# An antibody Fv against an Oscillospiraceae topoisomerase

The target is a topoisomerase from Oscillospiraceae, possibly a single domain of it. The binding site spans a helical face and neighbouring strands and loops.

Target sequence: MIDRRYNSGEQFVMYSKEEIEAARNTDMVRFLEQHEGFSFKSSDGWLICNEHDSLKINPDRYTWHWYSRNLFGKGAIDWLCKVNGYGFKDAVARLIMRGGEGI

Starting Fv: VH: QVQLVQSGAEVKKPGASVKVSCKASGYYNEGPDIHWVRQAPGQGLEWMGYILPYKNYKKYNEKFKGKATMTSDTSASTAYMELSSLRSDDTAVYYCAREGPYDYSMAYWGQGTTVTVSS VL: DIVMTQSPSTLSASVGDRVTITCKASQSIFNFLAWYQQKPGKAPKLLISDANTLQSGVPSRFSGSGSGTEFTLTISSLQPDDFATYFCQQDFNTPLTFGQGTKLEIK

Predicted complex (target, then binder):
């Protein structure tokens, strides 16, 4: 559970540990295909992004590194935070919410 | 509070099998990876594999394929590891461990299950 | 497999000492490294994740540093409760692997 209050005052979001766990267990490859429009090919046990050949994903642990941007992380929460600039709460919201798309 | 409670110690003869259980309490449901780690007497830690209960997904350390079988029962919040065709060098303490909700390190550990294989 | 090599294998020290344990990876693991403490007959306890993130409830005298292939665990002022075996572990690629351990003994 995240106990921290959002500093803006207008948005107050509190997620259970189960909701956070569900967000972090997102299928990273499917997420990137849907969220970024990327496609991947397998090479030497890694998934390599066709659109960005310096982006590699470990399909077993979902550790990823994007060499040309000097970014790395694990899973979709890290991607949203480090690549897309989300705050942690907003990243969790994006991954567990089904908006107009994800039911 | 997350807790992992493992089944009790086992003494087995070579050729037998054993099934170790790991019951989680707290925030286990559809939670992060459950890992199995062994420690032979006087030795270091050796990763055996993990299971993602919510996806029925498993990844084994190649060394233990054919020796270990990991399963889970999400309705009972319990993970299992079965060791088959036991040999004396399977004598070890077997731990289950769970990742924390905010990072991917093994933050929660069971107390360990000692499996002794002797003729 | 990524080999994790710790040094020293055994370290003798006194209460109040500053101690440093080194862990080297056979290839870059970025910051995907954890440190664990283990006392005899007990399960490992996670101290540090992601190379330098101190876990809740771990005393502030513990710190981690490093990235890439070389990492350190530092205890700034050794306390009696700190005599144990310490393991590093990489979480970059499967199989996940641990260092061989560093036994920290009272001098």
């Amino acid at each position: 559970m995240i106990d921290r209050r959002y500093n803006s005052g207008e948005q107050f979001v509190m997620y259970s540990k189960e909701e956070i766990e569900a967000a972090r267990n997102t299928d990273m490859v499917r997420f990137l295909e849907q969220h970024e429009g990327f496609s991947f090919k397998s090479s030497d046990g890694w998934l390599i992004c066709n659109e960005h050949d310096s982006l590699k994903i470990n399909p077993d642990r979902y550790t990823w590194h994007w060499y040309s941007r000097n970014l790395f992380g694990k899973g979709a929460i890290d991607w949203l935070c480090k690549v897309n600039g989300y705050g942690f709460k907003d990243a969790v919201a994006r991954l567990i919410m089904r908006g107009g798309e994800g039911i | 509070q997350v807790q992992l409670v493992q089944s009790g110690a086992e003494v087995k003869k070579p050729g037998a099998s054993v099934k170790v259980s790991c019951k989680a309490s707290g925030y286990y449901n559809e939670g992060p990876d459950i890992h199995w780690v062994r420690q032979a007497p006087g030795q270091g830690l050796e990763w055996m594999g993990y299971i993602l209960p919510y996806k029925n997904y498993k990844k084994y350390n190649e060394k233990f394929k054919g020796k270990a079988t990991m399963t889970s029962d999400t309705s009972a919040s319990t993970a299992y590891m079965e060791l088959s065709s036991l040999r004396s060098d399977d004598t070890a303490v077997y731990y289950c461990a769970r990742e924390g909700p905010y990072d991917y390190s093994m933050a929660y550990w069971g107390q360990g299950t000692t499996v002794t294989v002797s003729s | 497999d990524i080999v994790m090599t710790q040094s020293p294998s055994t370290l003798s020290a006194s209460v109040g000492d500053r101690v440093t344990i080194t862990c080297k990876a056979s290839q870059s693991i970025f910051n995907f490294l954890a440190w664990y403490q283990q006392k005899p007959g007990k399960a490992p306890k996670l101290l540090i994740s992601d190379a330098n993130t101190l876990q809740s409830g771990v005393p502030s005298r513990f710190s981690g540093s490093g990235s890439g292939t070389e990492f350190t665990l530092t205890i700034s002022s050794l306390q009696p409760d700190d005599f144990a075996t310490y393991f590093c572990q990489q979480d970059f690629n499967t199989p996940l692997t641990f260092g061989q351990g560093t036994k920290l003994e009272i001098k």

Residues are numbered sequentially along each chain, not by an antibody scheme. All structures are models, and the effects on binding are computed from them rather than measured. Each step mutates the parent, meaning the best design so far.

## The light-chain loops and heavy-chain CDR-H1 and CDR-H2

Step 1 builds heavy-chain Tyr28Phe and Tyr54Ser and light-chain Phe32Leu into the starting design, and the variant is the weaker predicted binder. In the parent, Tyr28 grazes target Glu21, Tyr54 rests on target Asn25, and Phe32 lies against target Thr63, Phe72, Gly73 and Lys74. The variant cannot be placed reliably. Lost aromatic surface is a plausible cause, but no mutation is isolated.

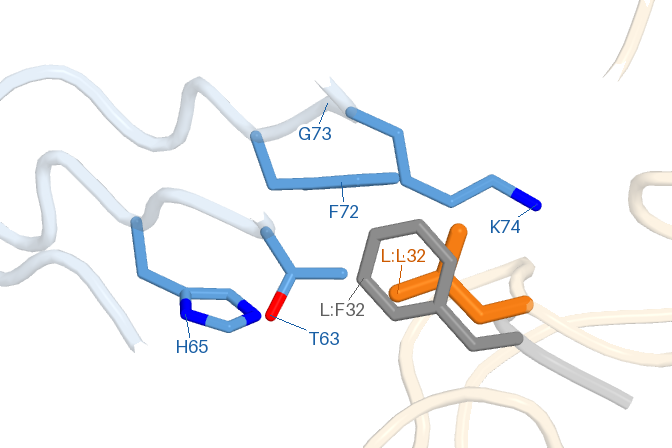
Light-chain Phe32Leu is shown with the old side chain gray, the new one orange, and target Thr63, His65, Phe72, Gly73 and Lys74 blue. Throughout, dashed lines are the polar contacts of just the one model drawn; the text counts only contacts that most of the models share.

In step 2, if heavy-chain Gly26Ile and Pro32Asp and light-chain Thr94Glu are introduced, binding is expected to weaken. Gly26 has no lasting contact, Pro32 sits against target Glu21, and Thr94 hydrogen-bonds to target Asp60 while touching Arg61. No dependable complex emerges, perhaps because the new carboxylates would face acidic target residues.

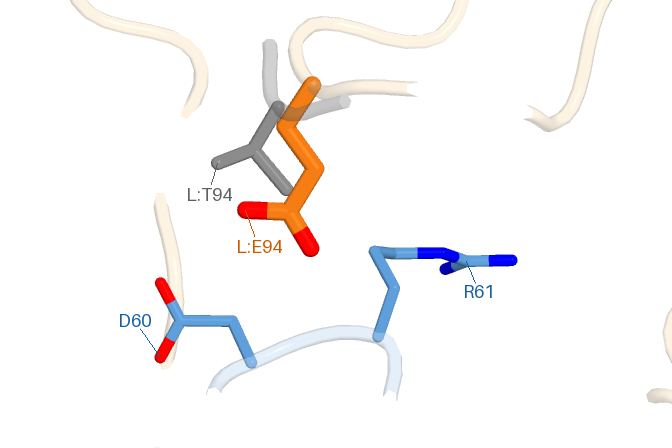
Light-chain Thr94Glu appears beside target Asp60 and Arg61.

Step 3 combines heavy-chain Pro32Lys with light-chain Phe92Ile, which lowers predicted affinity. Pro32 originally meets target Glu21, while Phe92 lies against target Trp46 and His65 and hydrogen-bonds through its backbone to Asn58 and Thr63. The variant's placement is uncertain. Isoleucine may cover that aromatic patch poorly, though the lysine could also contribute.

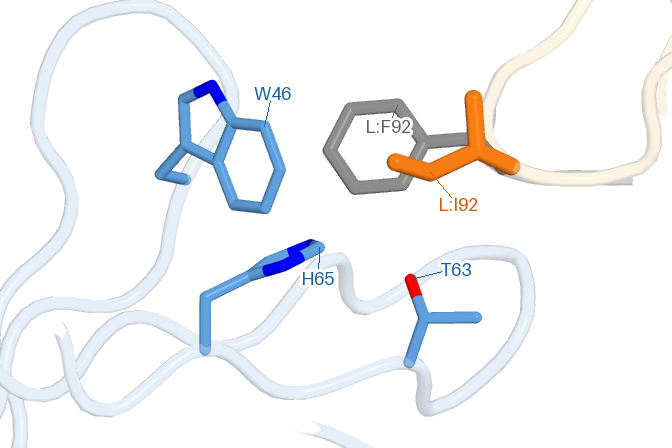
Light-chain Phe92Ile is drawn with target Trp46, Thr63 and His65.

Should light-chain Asp91Gly be made, as in step 4, modelled recognition deteriorates sharply. Asp91 forms salt bridges with target Arg61 and Lys74, and without it no convincing binding mode is found. Glycine removes the charge and loosens the backbone, and probably leaves those basic residues short of a partner.

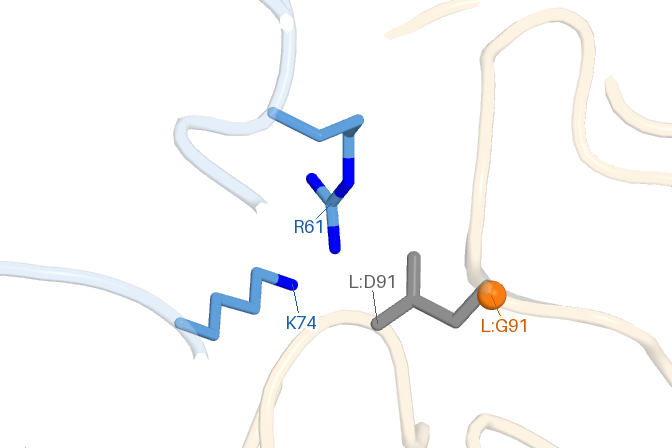
Light-chain Asp91Gly is laid onto the parent's pose, with target Arg61 and Lys74.

## CDR-H3 and the flanking loops

The outcome of step 5, heavy-chain Asp103Glu, is a predicted gain in binding. The backbone hydrogen bond from Asp103 to target Arg24 gives way to a marginal contact, while light-chain Thr94 gains packing against target Asp60. These shifts do not clearly explain the gain. The variant becomes the parent.

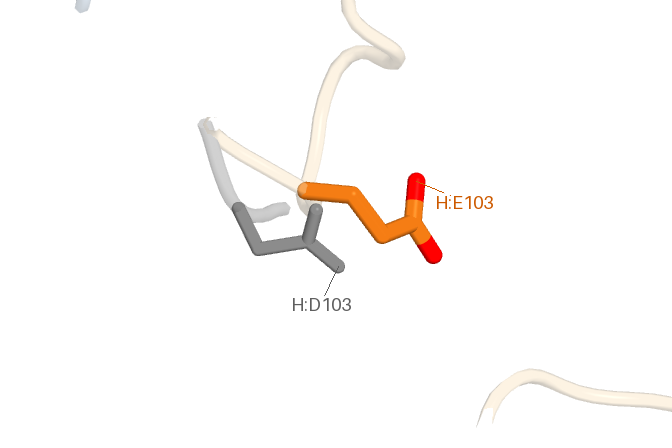
Heavy-chain Asp103Glu is shown with no target residue close enough to draw.

Step 6 builds light-chain Phe30Leu from this parent, and predicted binding is neither stronger nor weaker. Leucine keeps the contacts with target His65 and Phe72 but not Tyr67, and light-chain Phe92 slips off target His65. The ring at position 30 seems dispensable, but the parent stays as it is.

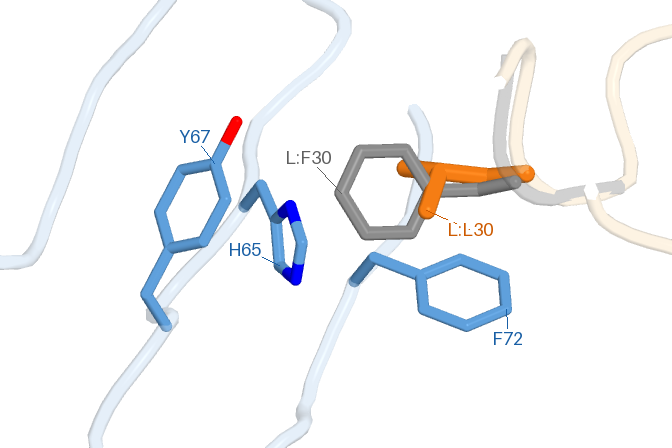
Light-chain Phe30Leu appears with target His65, Tyr67 and Phe72.

If heavy-chain Pro101Gln is introduced, in step 7, binding is predicted to weaken greatly. In the parent, Pro101 rests against target Lys17, and its backbone hydrogen-bonds to target Arg24. The variant finds no trustworthy orientation. A polar amide may be ill suited to packing against this helix.

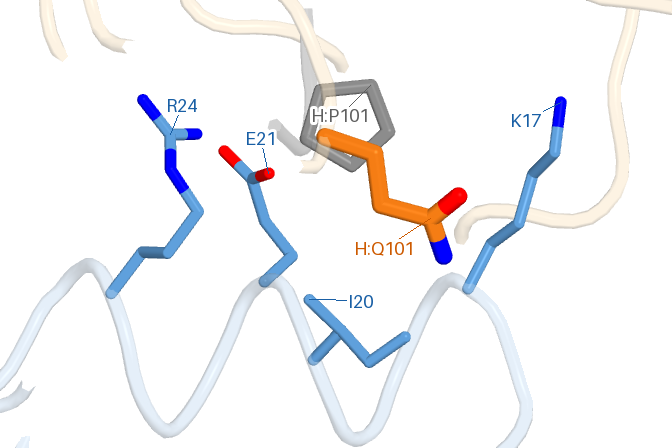
Heavy-chain Pro101Gln is drawn with target Lys17, Ile20, Glu21 and Arg24.

Step 8 makes heavy-chain Lys55Asn, and this lowers computed affinity. Lys55 lies along target Asn25 and hydrogen-bonds to its backbone. The new contacts cannot be assigned with confidence, but the short, neutral asparagine may lack the reach to do the same.

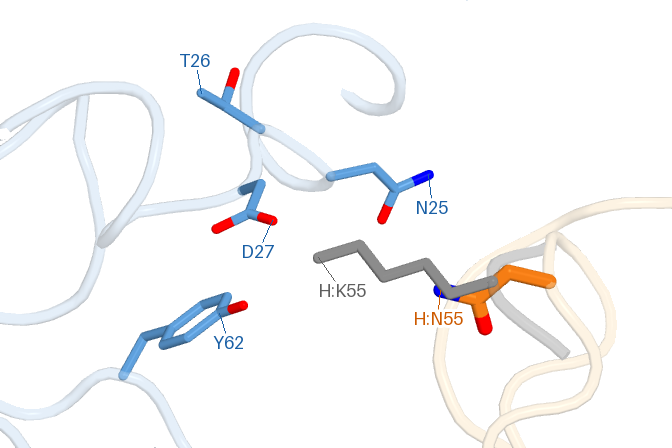
Heavy-chain Lys55Asn is shown near target Asn25, Thr26, Asp27 and Tyr62.

Should heavy-chain Glu30Gln and light-chain Asn31Trp be made together, in step 9, predicted recognition deteriorates severely. Glu30 has no regular partner, whereas Asn31 sits against target Phe72. The variant has no reliable placement. Crowding by tryptophan is one possibility, though the charge change is not tested separately.

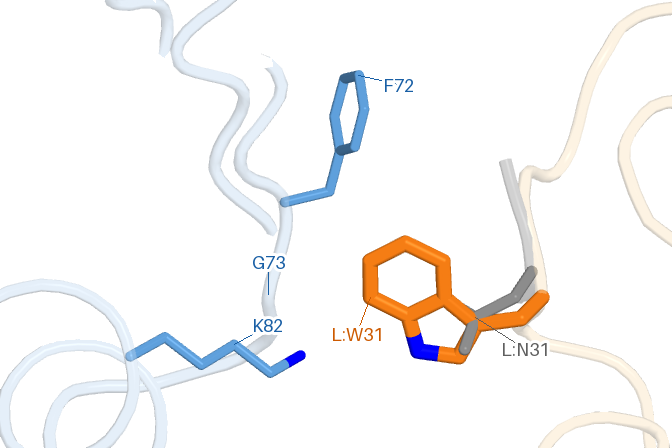
Light-chain Asn31Trp appears with target Phe72, Gly73 and Lys82.

The outcome of step 10, light-chain Phe30Pro and Phe92Asp, is no real change in predicted binding. Pro30 keeps target His65 and Phe72 and gives up Tyr67. Asp92 retains the backbone hydrogen bonds and trades packing against target Trp46 and His65 for hydrogen bonds to Thr63 and His65. Polar contacts may thus compensate for the ring. Neither mutation is kept.

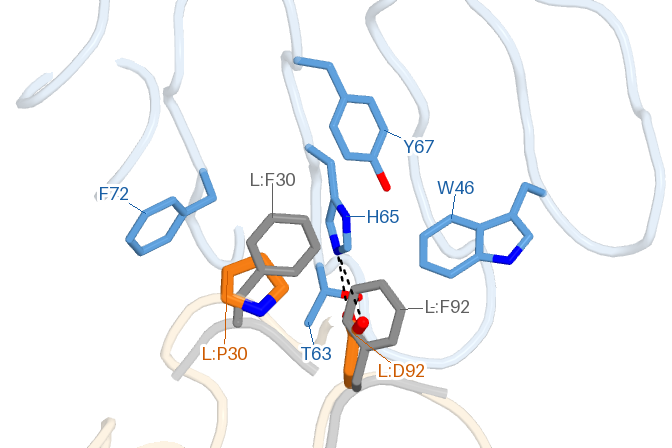
Light-chain Phe92Asp and Phe30Pro are drawn with target Trp46, Thr63, His65, Tyr67 and Phe72.

## The target's helix and Asp60 loop

Step 11 builds heavy-chain Asn29Ala, Lys55Arg and Pro101Leu into the parent, and the variant is by far the stronger predicted binder. Where Asn29 only brushes target Glu18 and Glu21, Ala29 packs against Glu21 and hydrogen-bonds to it through the binder's backbone. Arg55 leaves target Asn25, hydrogen-bonds to the backbone of target Pro59 and Asp60, and both packs against and bonds to target Tyr62. Leu101 extends the packing from target Lys17 to Ile20 and Glu21.

Heavy-chain Tyr57 also settles against target Asp60, while heavy-chain Tyr28 loses target Glu18. Leucine's larger nonpolar surface and arginine's extra hydrogen-bond donors plausibly help, but no single mutation can be credited. All three are carried forward.

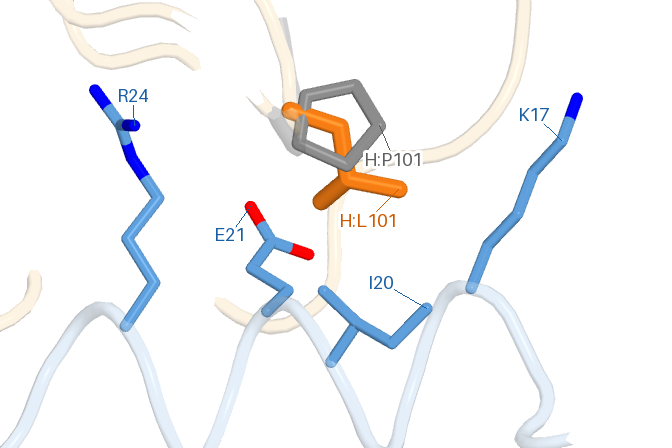
Heavy-chain Pro101Leu is shown with target Lys17, Ile20, Glu21 and Arg24.

In step 12, if heavy-chain Tyr57Lys is introduced, binding is expected to weaken. Tyrosine lies against target Asp60 and hydrogen-bonds to it. Lysine instead forms a salt bridge there and bonds to the backbone of target Pro59. Heavy-chain Ala29 loses its bond to target Glu21, and light-chain Thr94 its packing against Asp60. Since heavy-chain Lys59 already pairs with Asp60, another positive charge may add little.

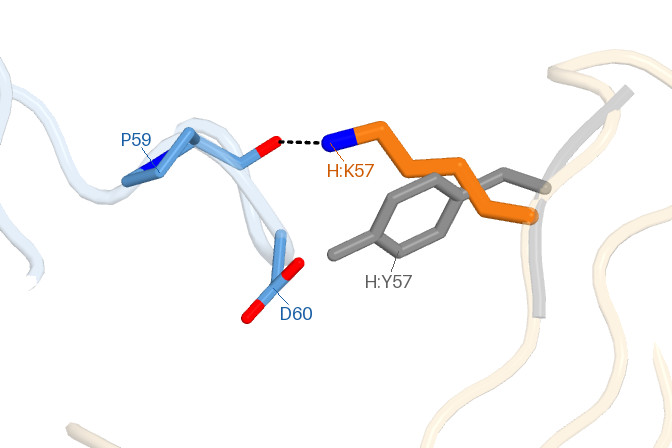
Heavy-chain Tyr57Lys appears beside target Pro59 and Asp60.

## The target's strands and the heavy-chain rim

Step 13 pairs heavy-chain Pro32Leu with light-chain Phe92Tyr, which leaves predicted affinity about the same. Neither residue at heavy-chain position 32 holds a steady contact here. Tyr92 keeps target Trp46 and the backbone bonds, and now meets target His65 through a hydrogen bond. Heavy-chain Tyr54 gains target Ala22, while heavy-chain Ala29 loses its bond to target Glu21. The parent is retained.

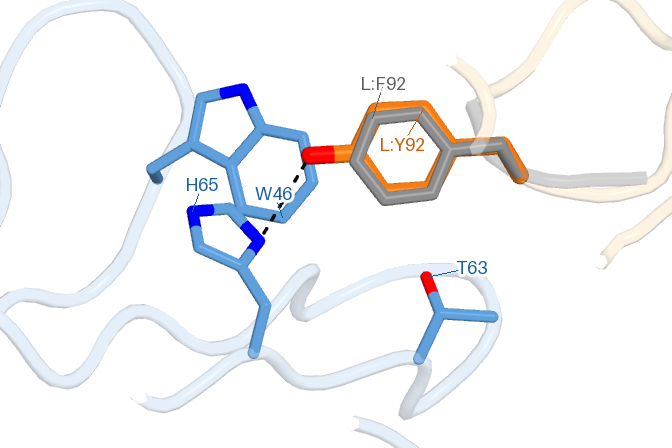
Light-chain Phe92Tyr is drawn with target Trp46, Thr63 and His65.

Should light-chain Phe92Ile be made alone, in step 14, modelled recognition deteriorates. The backbone bonds survive, but the side chain leaves target Trp46 and His65 for Thr63. Light-chain Asp91 swaps its salt bridge to target Arg61 for a backbone hydrogen bond. Heavy-chain Ala29 and light-chain Thr94 lose the same contacts as in step 12. Unlike aspartate or tyrosine, isoleucine engages neither Trp46 nor His65, which may explain the difference.

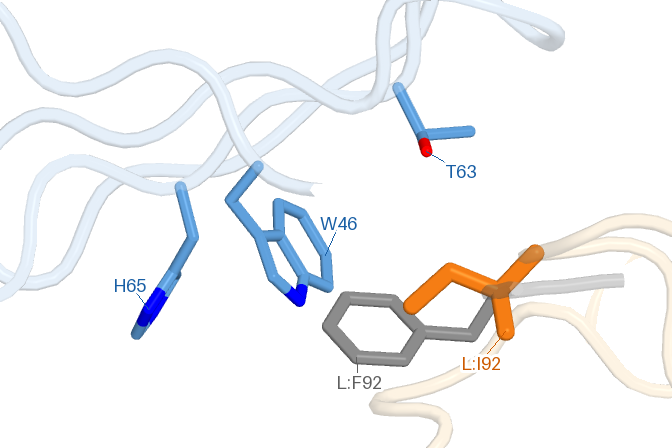
Light-chain Phe92Ile is shown beside target Trp46, Thr63 and His65.

The outcome of step 15, heavy-chain Tyr27Glu with light-chain Asn93Leu and Thr94Arg, is a large predicted loss of binding. In the parent, Tyr27 covers target Lys17, Glu18 and Glu21, Asn93 hydrogen-bonds to target Asn58, and Thr94 to target Asp60. No credible complex results. Glutamate near acidic residues, leucine's lack of a polar group and arginine's bulk beside target Arg61 could each contribute.

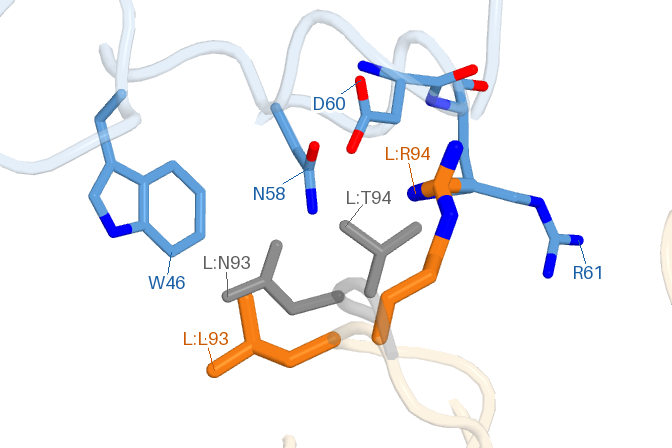
Light-chain Thr94Arg and Asn93Leu appear with target Trp46, Asn58, Asp60 and Arg61.

Step 16 builds heavy-chain His35Asp and light-chain Asn31Lys and Phe32Asp into the parent, giving a much weaker predicted binder. Beforehand, His35 skims target Arg61, Asn31 touches target Phe72, and Phe32 covers target Thr63 and Phe72 through Lys74. The new arrangement is unresolved. Burying charges on that surface may be costly, though the three effects cannot be separated.

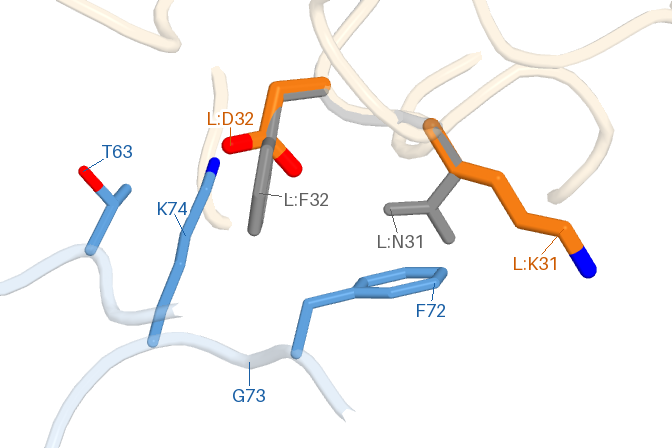
Light-chain Phe32Asp and Asn31Lys are laid onto the parent's pose, with target Thr63, Phe72, Gly73 and Lys74.

If heavy-chain Tyr28Phe and light-chain Phe30Leu are introduced, in step 17, binding is predicted to improve. Phe28, like the tyrosine, only grazes target Glu21, and Leu30 again keeps target His65 and Phe72 without Tyr67. Light-chain Phe92 loses target His65 and its backbone bond to Thr63, and light-chain Leu96 loses target Arg61. The contacts do not explain the gain, and Phe30Leu alone is neutral in an earlier parent. Both mutations are carried forward.

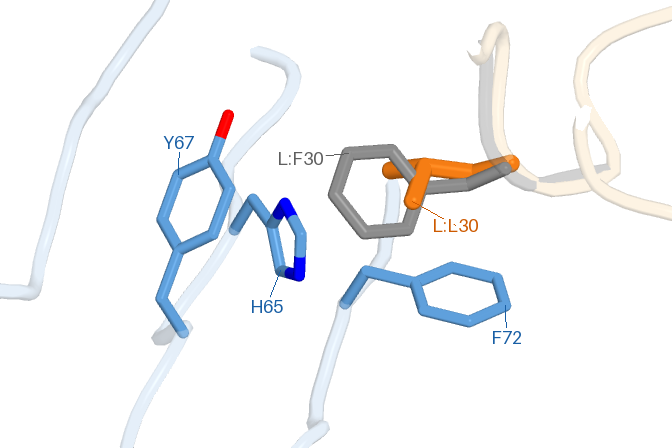
Light-chain Phe30Leu is drawn beside target His65, Tyr67 and Phe72.

Step 18 makes heavy-chain Pro32Leu, Tyr54Ala and Gly100Ser, which together lower computed affinity. Leu32 gains contact with target Arg24, Ser100 preserves glycine's backbone bond to it, and Ala54 scarcely reaches target Asn25, where tyrosine packs. Heavy-chain Tyr27 and Glu30 gain hydrogen bonds to target Glu21. However, heavy-chain Arg55 loses its bonds to target Pro59 and Asp60, and heavy-chain Tyr57 its packing against Asp60. The loosening of CDR-H2 may outweigh the additions, and the parent stays.

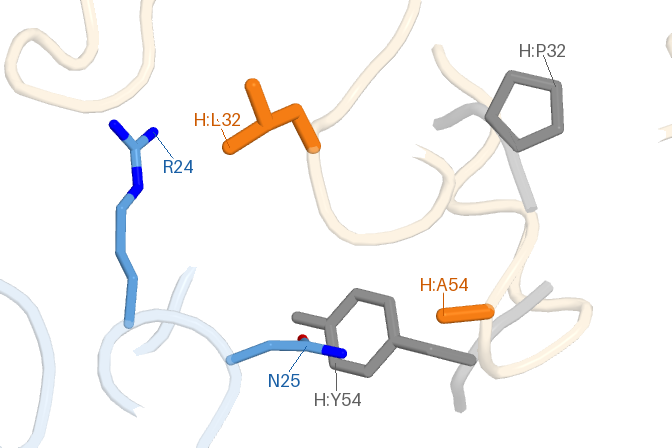
Heavy-chain Tyr54Ala and Pro32Leu are shown with target Arg24 and Asn25.

## The whole interface

The best design comes from step 17. It carries heavy-chain Tyr28Phe, Asn29Ala, Lys55Arg, Pro101Leu and Asp103Glu, plus light-chain Phe30Leu. Its interface is modelled with confidence, and it is predicted to bind far better than the starting Fv.

Final Fv: VH: QVQLVQSGAEVKKPGASVKVSCKASGYFAEGPDIHWVRQAPGQGLEWMGYILPYRNYKKYNEKFKGKATMTSDTSASTAYMELSSLRSDDTAVYYCAREGLYEYSMAYWGQGTTVTVSS VL: DIVMTQSPSTLSASVGDRVTITCKASQSILNFLAWYQQKPGKAPKLLISDANTLQSGVPSRFSGSGSGTEFTLTISSLQPDDFATYFCQQDFNTPLTFGQGTKLEIK

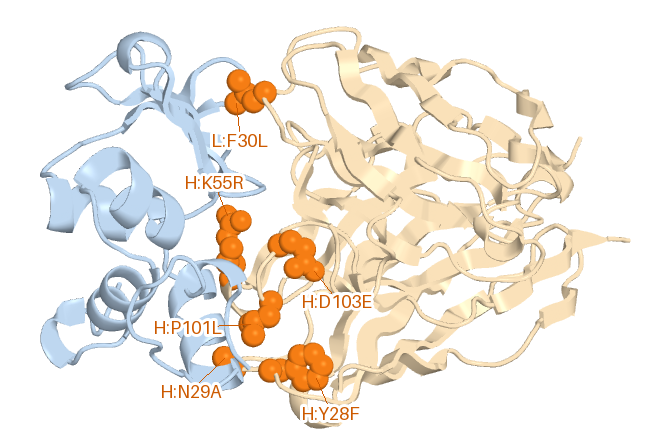
The final complex shows the target in pale blue, the binder in pale orange, and side chains that differ from the start as orange spheres.

The predictions favor acidic partners for the target's basic residues. Light-chain Asp91, facing target Arg61 and Lys74, has the most direct support. Heavy-chain Glu99 and light-chain Asp50 form similar salt bridges but are untested. Around target Asn58 to Asp60, the models favor hydrogen-bonding side chains: a long basic residue at heavy-chain 55, tyrosine at heavy-chain 57, and small polar residues at light-chain 93 and 94.

Against the helix, the favored combination includes leucine at heavy-chain 101 and alanine at heavy-chain 29. On the strands, it keeps an aromatic ring at light-chain 32 and a residue at light-chain 92 that engages target Trp46 or His65, while light-chain 30 tolerates smaller nonpolar residues.

Single mutations argue against glycine at light-chain 91, isoleucine at light-chain 92, and asparagine, lysine and glutamine at heavy-chain 55, 57 and 101, respectively. Combined mutations suggest, less firmly, avoiding bulky or charged residues at light-chain 31 and 94 and small ones at heavy-chain 54.